Side-chain substitutions in a minibinder against an LPS-assembly lipoprotein

Target, the LPS-assembly lipoprotein of Candidatus Puniceispirillum sp. (possibly one domain of it): MLASCSGVSIGALDSRVEADISSVAVIDTGGRAGQLYNRELRRALYVKGEASPAYDLTSTISVSSSSTLSVRGVTSTFKKMTMTAVFTLKKQDDGEVLLSDRVTADATLGTVSSLFGQDQSEAHARDRMAKLLAQRIVQQLQLYFLKNLDA

Starting minibinder, 69 residues: NFAERIALFMRRIGRQFFLQNGDDDDDDEAIDEAADSVIDFVIQVDEDYAEFVRANPDALREAFRAGAQ

Folding the sequences together gives this model.
Amino acid sequence: MLASCSGVSIGALDSRVEADISSVAVIDTGGRAGQLYNRELRRALYVKGEASPAYDLTSTISVSSSSTLSVRGVTSTFKKMTMTAVFTLKKQDDGEVLLSDRVTADATLGTVSSLFGQDQSEAHARDRMAKLLAQRIVQQLQLYFLKNLDA
Amino acid sequence: NFAERIALFMRRIGRQFFLQNGDDDDDDEAIDEAADSVIDFVIQVDEDYAEFVRANPDALREAFRAGAQ
Repeated sequence: MLASCSGVSIGALDSRVEADISSVAVIDTGGRAGQLYNRELRRALYVKGEASPAYDLTSTISVSSSSTLSVRGVTSTFKKMTMTAVFTLKKQDDGEVLLSDRVTADATLGTVSSLFGQDQSEAHARDRMAKLLAQRIVQQLQLYFLKNLDA
Repeated sequence: NFAERIALFMRRIGRQFFLQNGDDDDDDEAIDEAADSVIDFVIQVDEDYAEFVRANPDALREAFRAGAQ
């Protein structure tokens, strides 16, 4: 292929992005919330299998919740849960930070009368948010690699 | 080439959606909702692509759908 900015095929771009994405090593996020998040990151990154790592991805997960009252004098409430992932992508060979950002996911739950039912609803919301954050981070990495390919 | 890169991105995310949720829902509504969710995310996180993405949602949905097959 002659060195030209025009004429790069879509297949060549796809292969270059795939090579970069499959070379991201996930540095495990600690804690129970991190386990599903780490698994989903790997699943999203390694669709065609893991290659030799060239980048490190580190992240920190936090979860918060609050109650939201909708009407004064009514005891009906909603619970808003928020999960935030702060991540950094670095080159392995020199530690250069290539991308650092954060991604947030929200879930709104109605209150239920049973403590067990409420715990199950919150657990499912946390799982959905962790999966979504992992997917969004991999999406942001792909955008980064696509922007930084030579045309 | 800019349009080609974002369309490639959408196609790749559509393929990942299909591989992760292939036995979940095949209906057009679920695919379109997922595509719109990704479009909204790109607008939120990437100023360079946001204007193009806002102007071309149908083409990006089509690229996502092509990858989801």

The site centered on a target helix carrying R136, Q139, Q140, Q142, L143, L146 and K147, flanked by a stretch running from I10 to E18. The binder met it mainly with its first two helices, the following loop and the start of helix 3. All structures and outcomes here were computed, and none was measured. Each variant was built on the best design so far, called the working design, and compared with it.

1. Substituting S to Y at position 37 and D to Y at position 46 was predicted to impair binding severely. In helix 2, the binder's S37 had hydrogen-bonded to target R136, while D46 in the loop had formed a salt bridge with target K147. Tyrosine is bulkier than either and cannot supply the negative charge. No reliable complex emerged, and the starting design was kept.

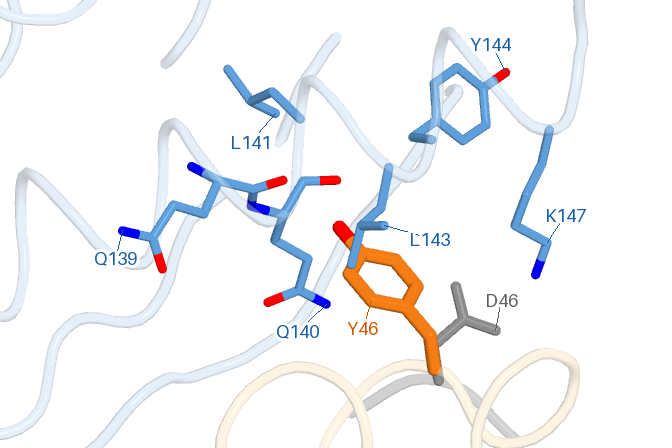
D to Y at position 46 near target L143, Y144 and K147, overlaid on the earlier pose, with the old side chain gray, the new one orange and target residues blue. Throughout, dashed lines are the polar contacts of just the one model drawn; some don't hold up in repeat predictions, and the text doesn't count them.

2. L to I at position 8, S to I at position 37 and V to T at position 38 together impaired predicted binding. In helix 1, I8 added target I10 and L146 to leucine's contacts with L13 and D14. However, I37 had no hydroxyl to offer target R136, T38 made no lasting contact, and binder Q20 lost its hydrogen bond to target Q135. The extra packing apparently did not repay the polar losses.

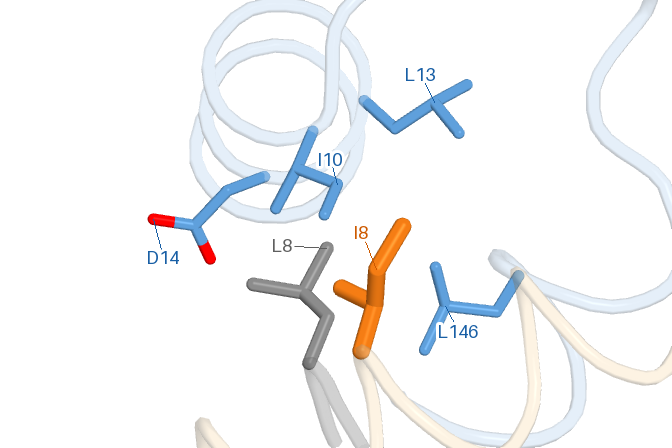
L to I at position 8, with target I10, L13, D14 and L146.

3. With R to Y at position 12 and F to Y at position 41, the model predicted weaker binding. The binder's R12, in helix 1, had formed salt bridges with target D14 and E18, whereas the uncharged tyrosine lay against target A12 and L13 in a shifted pose. In helix 2, Y41 gained hydrogen bonds to target Q140 and the R136 backbone. Losing the positive charge seemed the likelier cause.

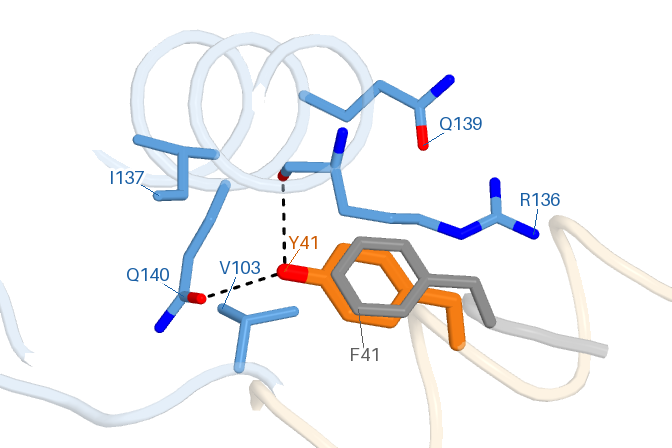
F to Y at position 41, with target R136, Q139 and Q140.

4. I to N at position 13 and Q to E at position 20, both in helix 1, were predicted to improve binding. Isoleucine had only packed against target Q139; asparagine kept that contact and hydrogen-bonded to Q139 and Q142, as an amide among amides can. E20 retained a hydrogen bond to target Q135 and formed a salt bridge with K131, giving up contacts with E40 and R43. Although binder R12 lost its hydrogen bond to target Q142, this became the working design, with the credit shared between the substitutions.

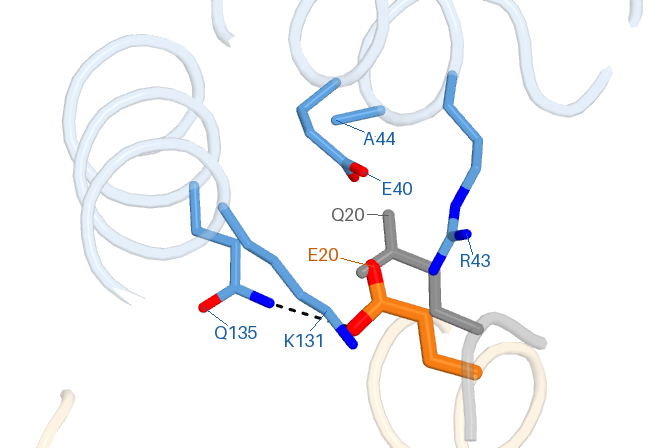
Q to E at position 20, with target E40, R43, K131 and Q135.

5. Predicted binding fell sharply with R to H at position 5, F to R at position 9 and N to Y at position 13. In helix 1, R5 had reached target D150 and the L146 backbone, and F9 had rested on target Q139, Q142, L143 and L146. The variant could not be docked with confidence. Plausibly, a charge against those leucines and a ring replacing the small amide at 13 both fitted poorly.

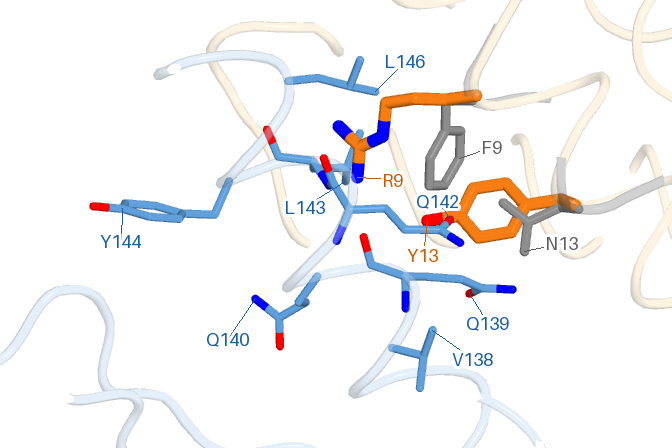
F to R at position 9 and N to Y at position 13, overlaid on the earlier pose near target Q139, Q142, L143 and L146.

6. E to D at position 4, N to D at position 13 and E to D at position 20 were predicted to impair binding greatly. The pose moved, and none of these helix 1 aspartates held a steady contact. Gone were E4's hydrogen bond to target S6, N13's bonds to the target glutamines and E20's salt bridge with target K131. Aspartate has less reach than glutamate and lacks asparagine's hydrogen-bond donor, which may explain the loss.

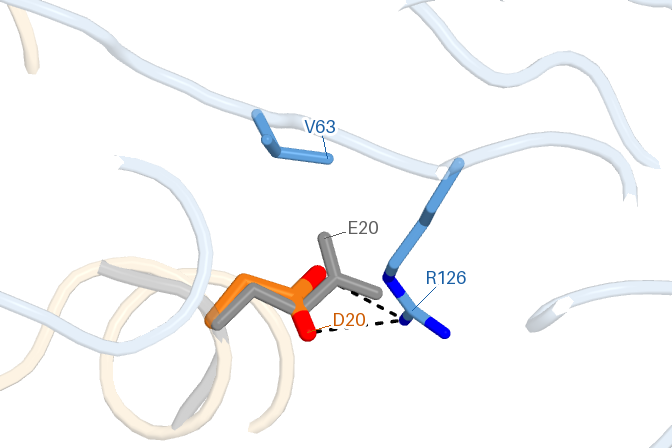
E to D at position 20, with the old binder laid onto the new pose near target V63 and R126.

7. R to K at position 5 with D to E at position 48 left predicted binding about the same. Lysine reproduced arginine's contacts with target L146 and D150, and E48 in the loop kept the salt bridge to target K147. Preserving the charge appeared sufficient at these positions, but the working design stayed as it was.

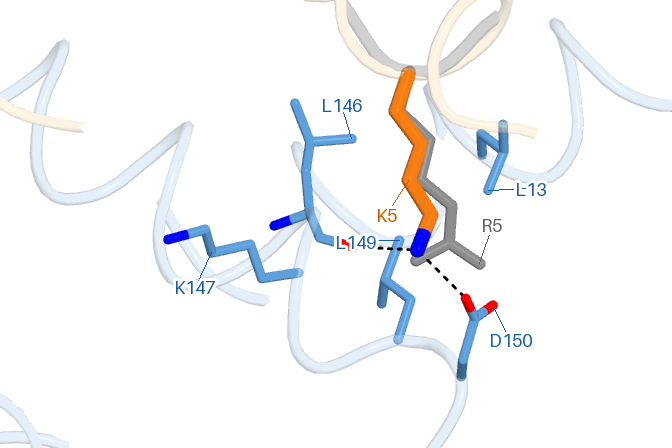
R to K at position 5, with target L146, K147 and D150.

8. The combination of L to M at position 8, F to L at position 41 and Y to K at position 49 was predicted to impair binding badly. The binder's F41 had covered target R136, Q139 and Q140, and Y49 in helix 3 had rested on target L143 and K147. No dependable pose remained. Removing these rings, and bringing a lysine toward target K147, probably mattered more than the mild exchange at 8.

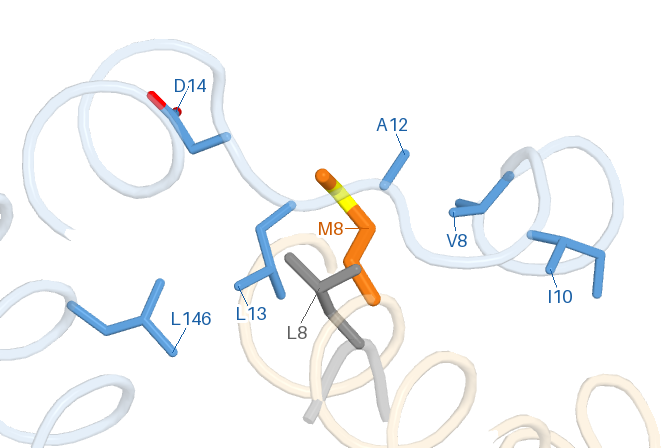
L to M at position 8, with target I10, L13, D14 and L146.

9. Predicted binding weakened with R to L at position 12 and D to E at position 48. Leucine only grazed target D14, V17, E18 and Q142, and could not pair with the acids as arginine had. E48 still paired with target K147 and had been tolerated in variant 7, which pointed to position 12.

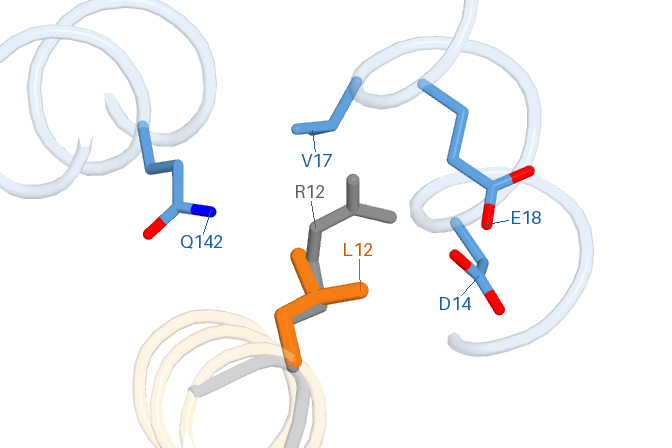
R to L at position 12, with target D14, V17, E18 and Q142.

10. For R to L at position 5, N to Y at position 13 and Y to E at position 49, the prediction was a large loss of binding. The model found no convincing complex. Leucine could not replace the salt bridge to target D150, tyrosine may have crowded target Q139 and Q142, and glutamate put a charge where a ring had covered target L143. Their separate effects could not be told apart.

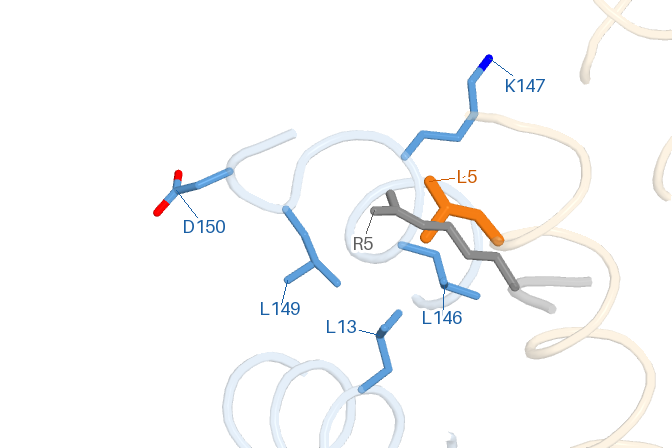
R to L at position 5, with target L13, L146 and D150.

11. E to K at position 4, S to R at position 37 and Y to L at position 49 strongly impaired predicted binding. K4 traded a hydrogen bond with target S6 for one to the V8 backbone, and packed against target I10 and L13. But R37 made no stable contact, perhaps repelled by target R136, and L49 hardly reached target L143. The binder's E20 also lost its hydrogen bond to target Q135.

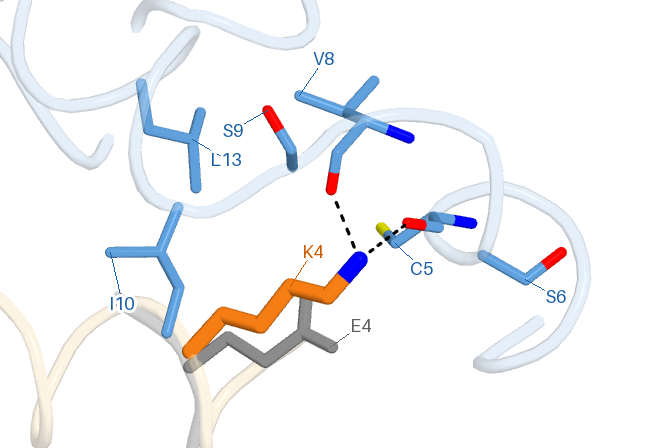
E to K at position 4, with target S6, V8, I10 and L13.

12. R to K at position 12, Q to D at position 16 and F to P at position 41 were predicted to weaken binding drastically. The binder's Q16 had only brushed target A44 and V47, while R12 and F41 had been well engaged. With no trustworthy pose to inspect, proline was the natural suspect, since it removed the ring over target Q139 and Q140 and tends to disrupt helices.

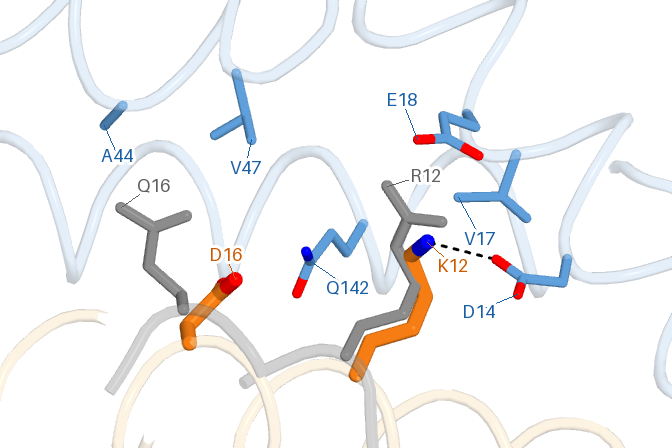
R to K at position 12 and Q to D at position 16, with target D14, E18, A44 and V47.

13. L to A at position 8 with D to E at position 48 made little difference to predicted binding. Alanine still touched target L13 but no longer D14, while binder R12 gained packing against target E18 and Q142. E48 again paired with target K147. A large side chain at 8 seemed dispensable, though the variant was not adopted.

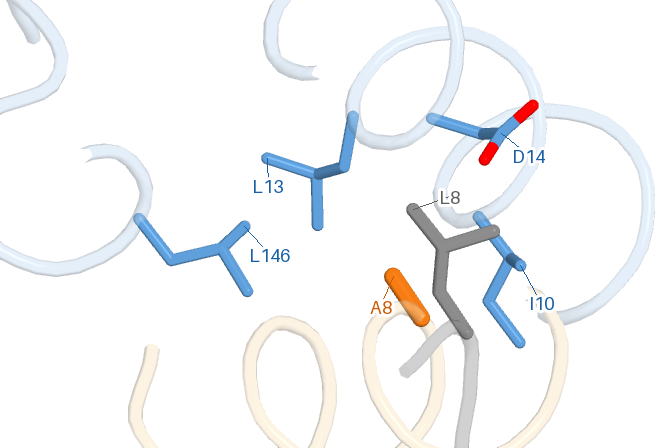
L to A at position 8, with target I10, L13 and D14.

14. Combining R to Y at position 5, L to M at position 8 and R to K at position 12 was predicted to impair binding. Y5 hydrogen-bonded to target D150, but lost the salt bridge there and the bond to the L146 backbone. M8 spread onto target I10 and L146, and K12 still paired with target D14 and E18 but left V17. Broader packing apparently did not make up for what the arginines had provided.

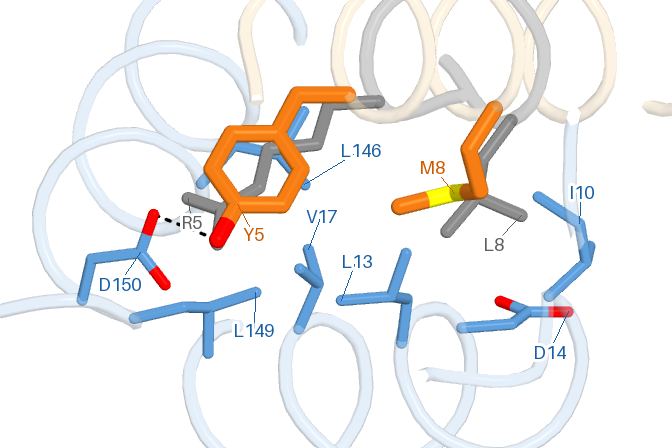
L to M at position 8 and R to Y at position 5, with target I10, L13, L146 and D150.

15. R to K at position 5, A to T at position 7 and L to A at position 8 improved predicted binding. K5 kept arginine's contacts. Position 7 of helix 1 had made no steady contact, but threonine packed against target I10, and A8 touched I10 and L13. Binder R15 also gained a salt bridge with target D14, possibly because the smaller residue at 8 left room. K5 and A8 had each appeared in neutral variants, suggesting a role for T7 or the combination, though T7 was not tested alone. This became the working design, in which binder E20 paired with target R43.

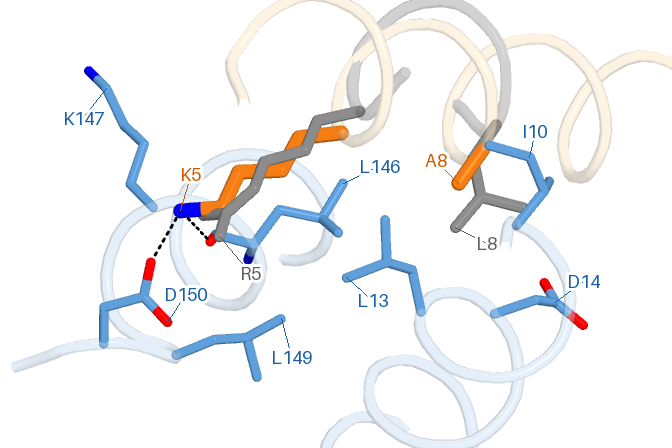
R to K at position 5 and L to A at position 8, with target I10, L13, L146 and D150.

16. A steep drop in predicted binding followed R to K at position 12, E to Q at position 20 and F to L at position 41. K12 paired with target E18 instead of D14 and lost V17. Uncharged Q20 gave up the salt bridge to target R43, and L41 reached only target Q139, leaving R136 and Q140. Binder N13 also lost its hydrogen bond to target Q142, so these modest exchanges seemed to loosen several regions at once.

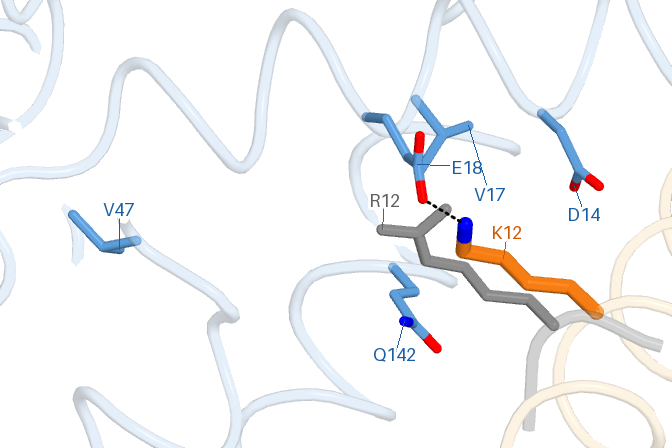
R to K at position 12, with target D14, V17, E18 and Q142.

17. E to D at position 4, F to R at position 9 and D to E at position 48 were predicted to impair binding severely. No credible pose was found. The binder's E4 had been peripheral and E48 tolerated before, so the likeliest cause was arginine replacing the ring against target L143 and L146, as in variant 5.

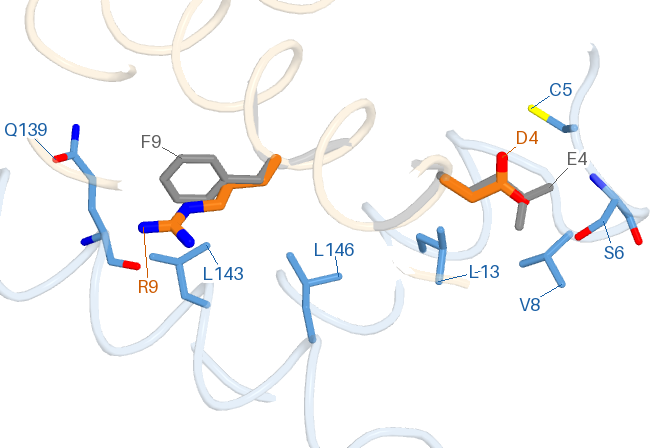
F to R at position 9 and E to D at position 4, overlaid on the earlier pose near target S6, L13, L143 and L146.

18. With T to F at position 7, F to Y at position 41 and V to L at position 45, predicted binding was essentially unchanged. F7 packed against target I10 as threonine had, and L45 in helix 2 stayed on target Q140. Y41 kept the ring's contacts and added a hydrogen bond to Q140, while binder V42 lost contact with target L143. The larger side chains brought no net gain and were not kept.

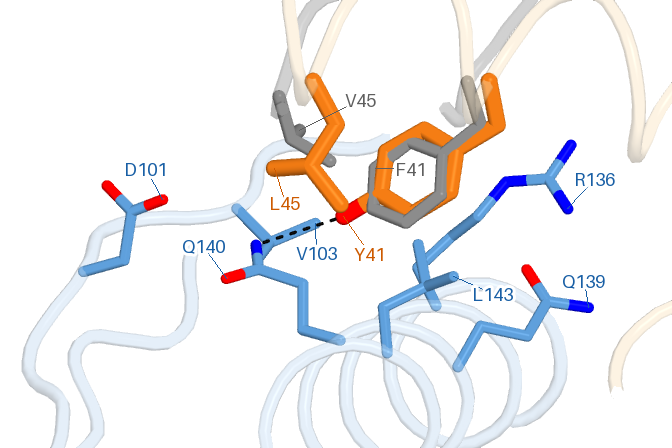
F to Y at position 41 and V to L at position 45, with target R136, Q139, Q140 and L143.

The best design overall was variant 15, which carried K5, T7, A8, N13 and E20. It had a confidently modelled interface and was predicted to bind far better than the starting design.

Final sequence: NFAEKITAFMRRNGRQFFLENGDDDDDDEAIDEAADSVIDFVIQVDEDYAEFVRANPDALREAFRAGAQ

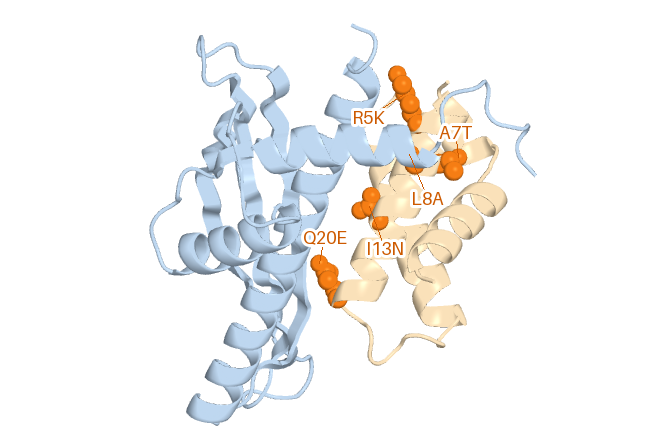
The final complex, with the target pale blue, the binder pale orange and side chains that differ from the start as orange spheres.

The predictions favored a core of aromatic rings on the binder: F9 against target L143 and L146, F or Y at 41 across target R136, Q139 and Q140, and Y49 on target L143. Beside them, they favored small polar residues, with N13 meeting target Q139 and Q142 and S37 meeting target R136. Near target I10 and L13, T7 and A8 were enough.

Around that core, the favored binder matched the target's charges. It offered K or R at 5 to target D150, arginines at 12 and 15 to target D14, glutamate at 20 to target R43 or K131, and acids at 46 and 48 to target K147, with D or E acceptable at 48.

The predictions argued against charges at 9 or 49, leucine or proline at 41, tyrosine or aspartate at 13, larger residues at 37, and any tested replacement of R12, even lysine. Because every variant combined substitutions, these preferences remain inferences about individual positions.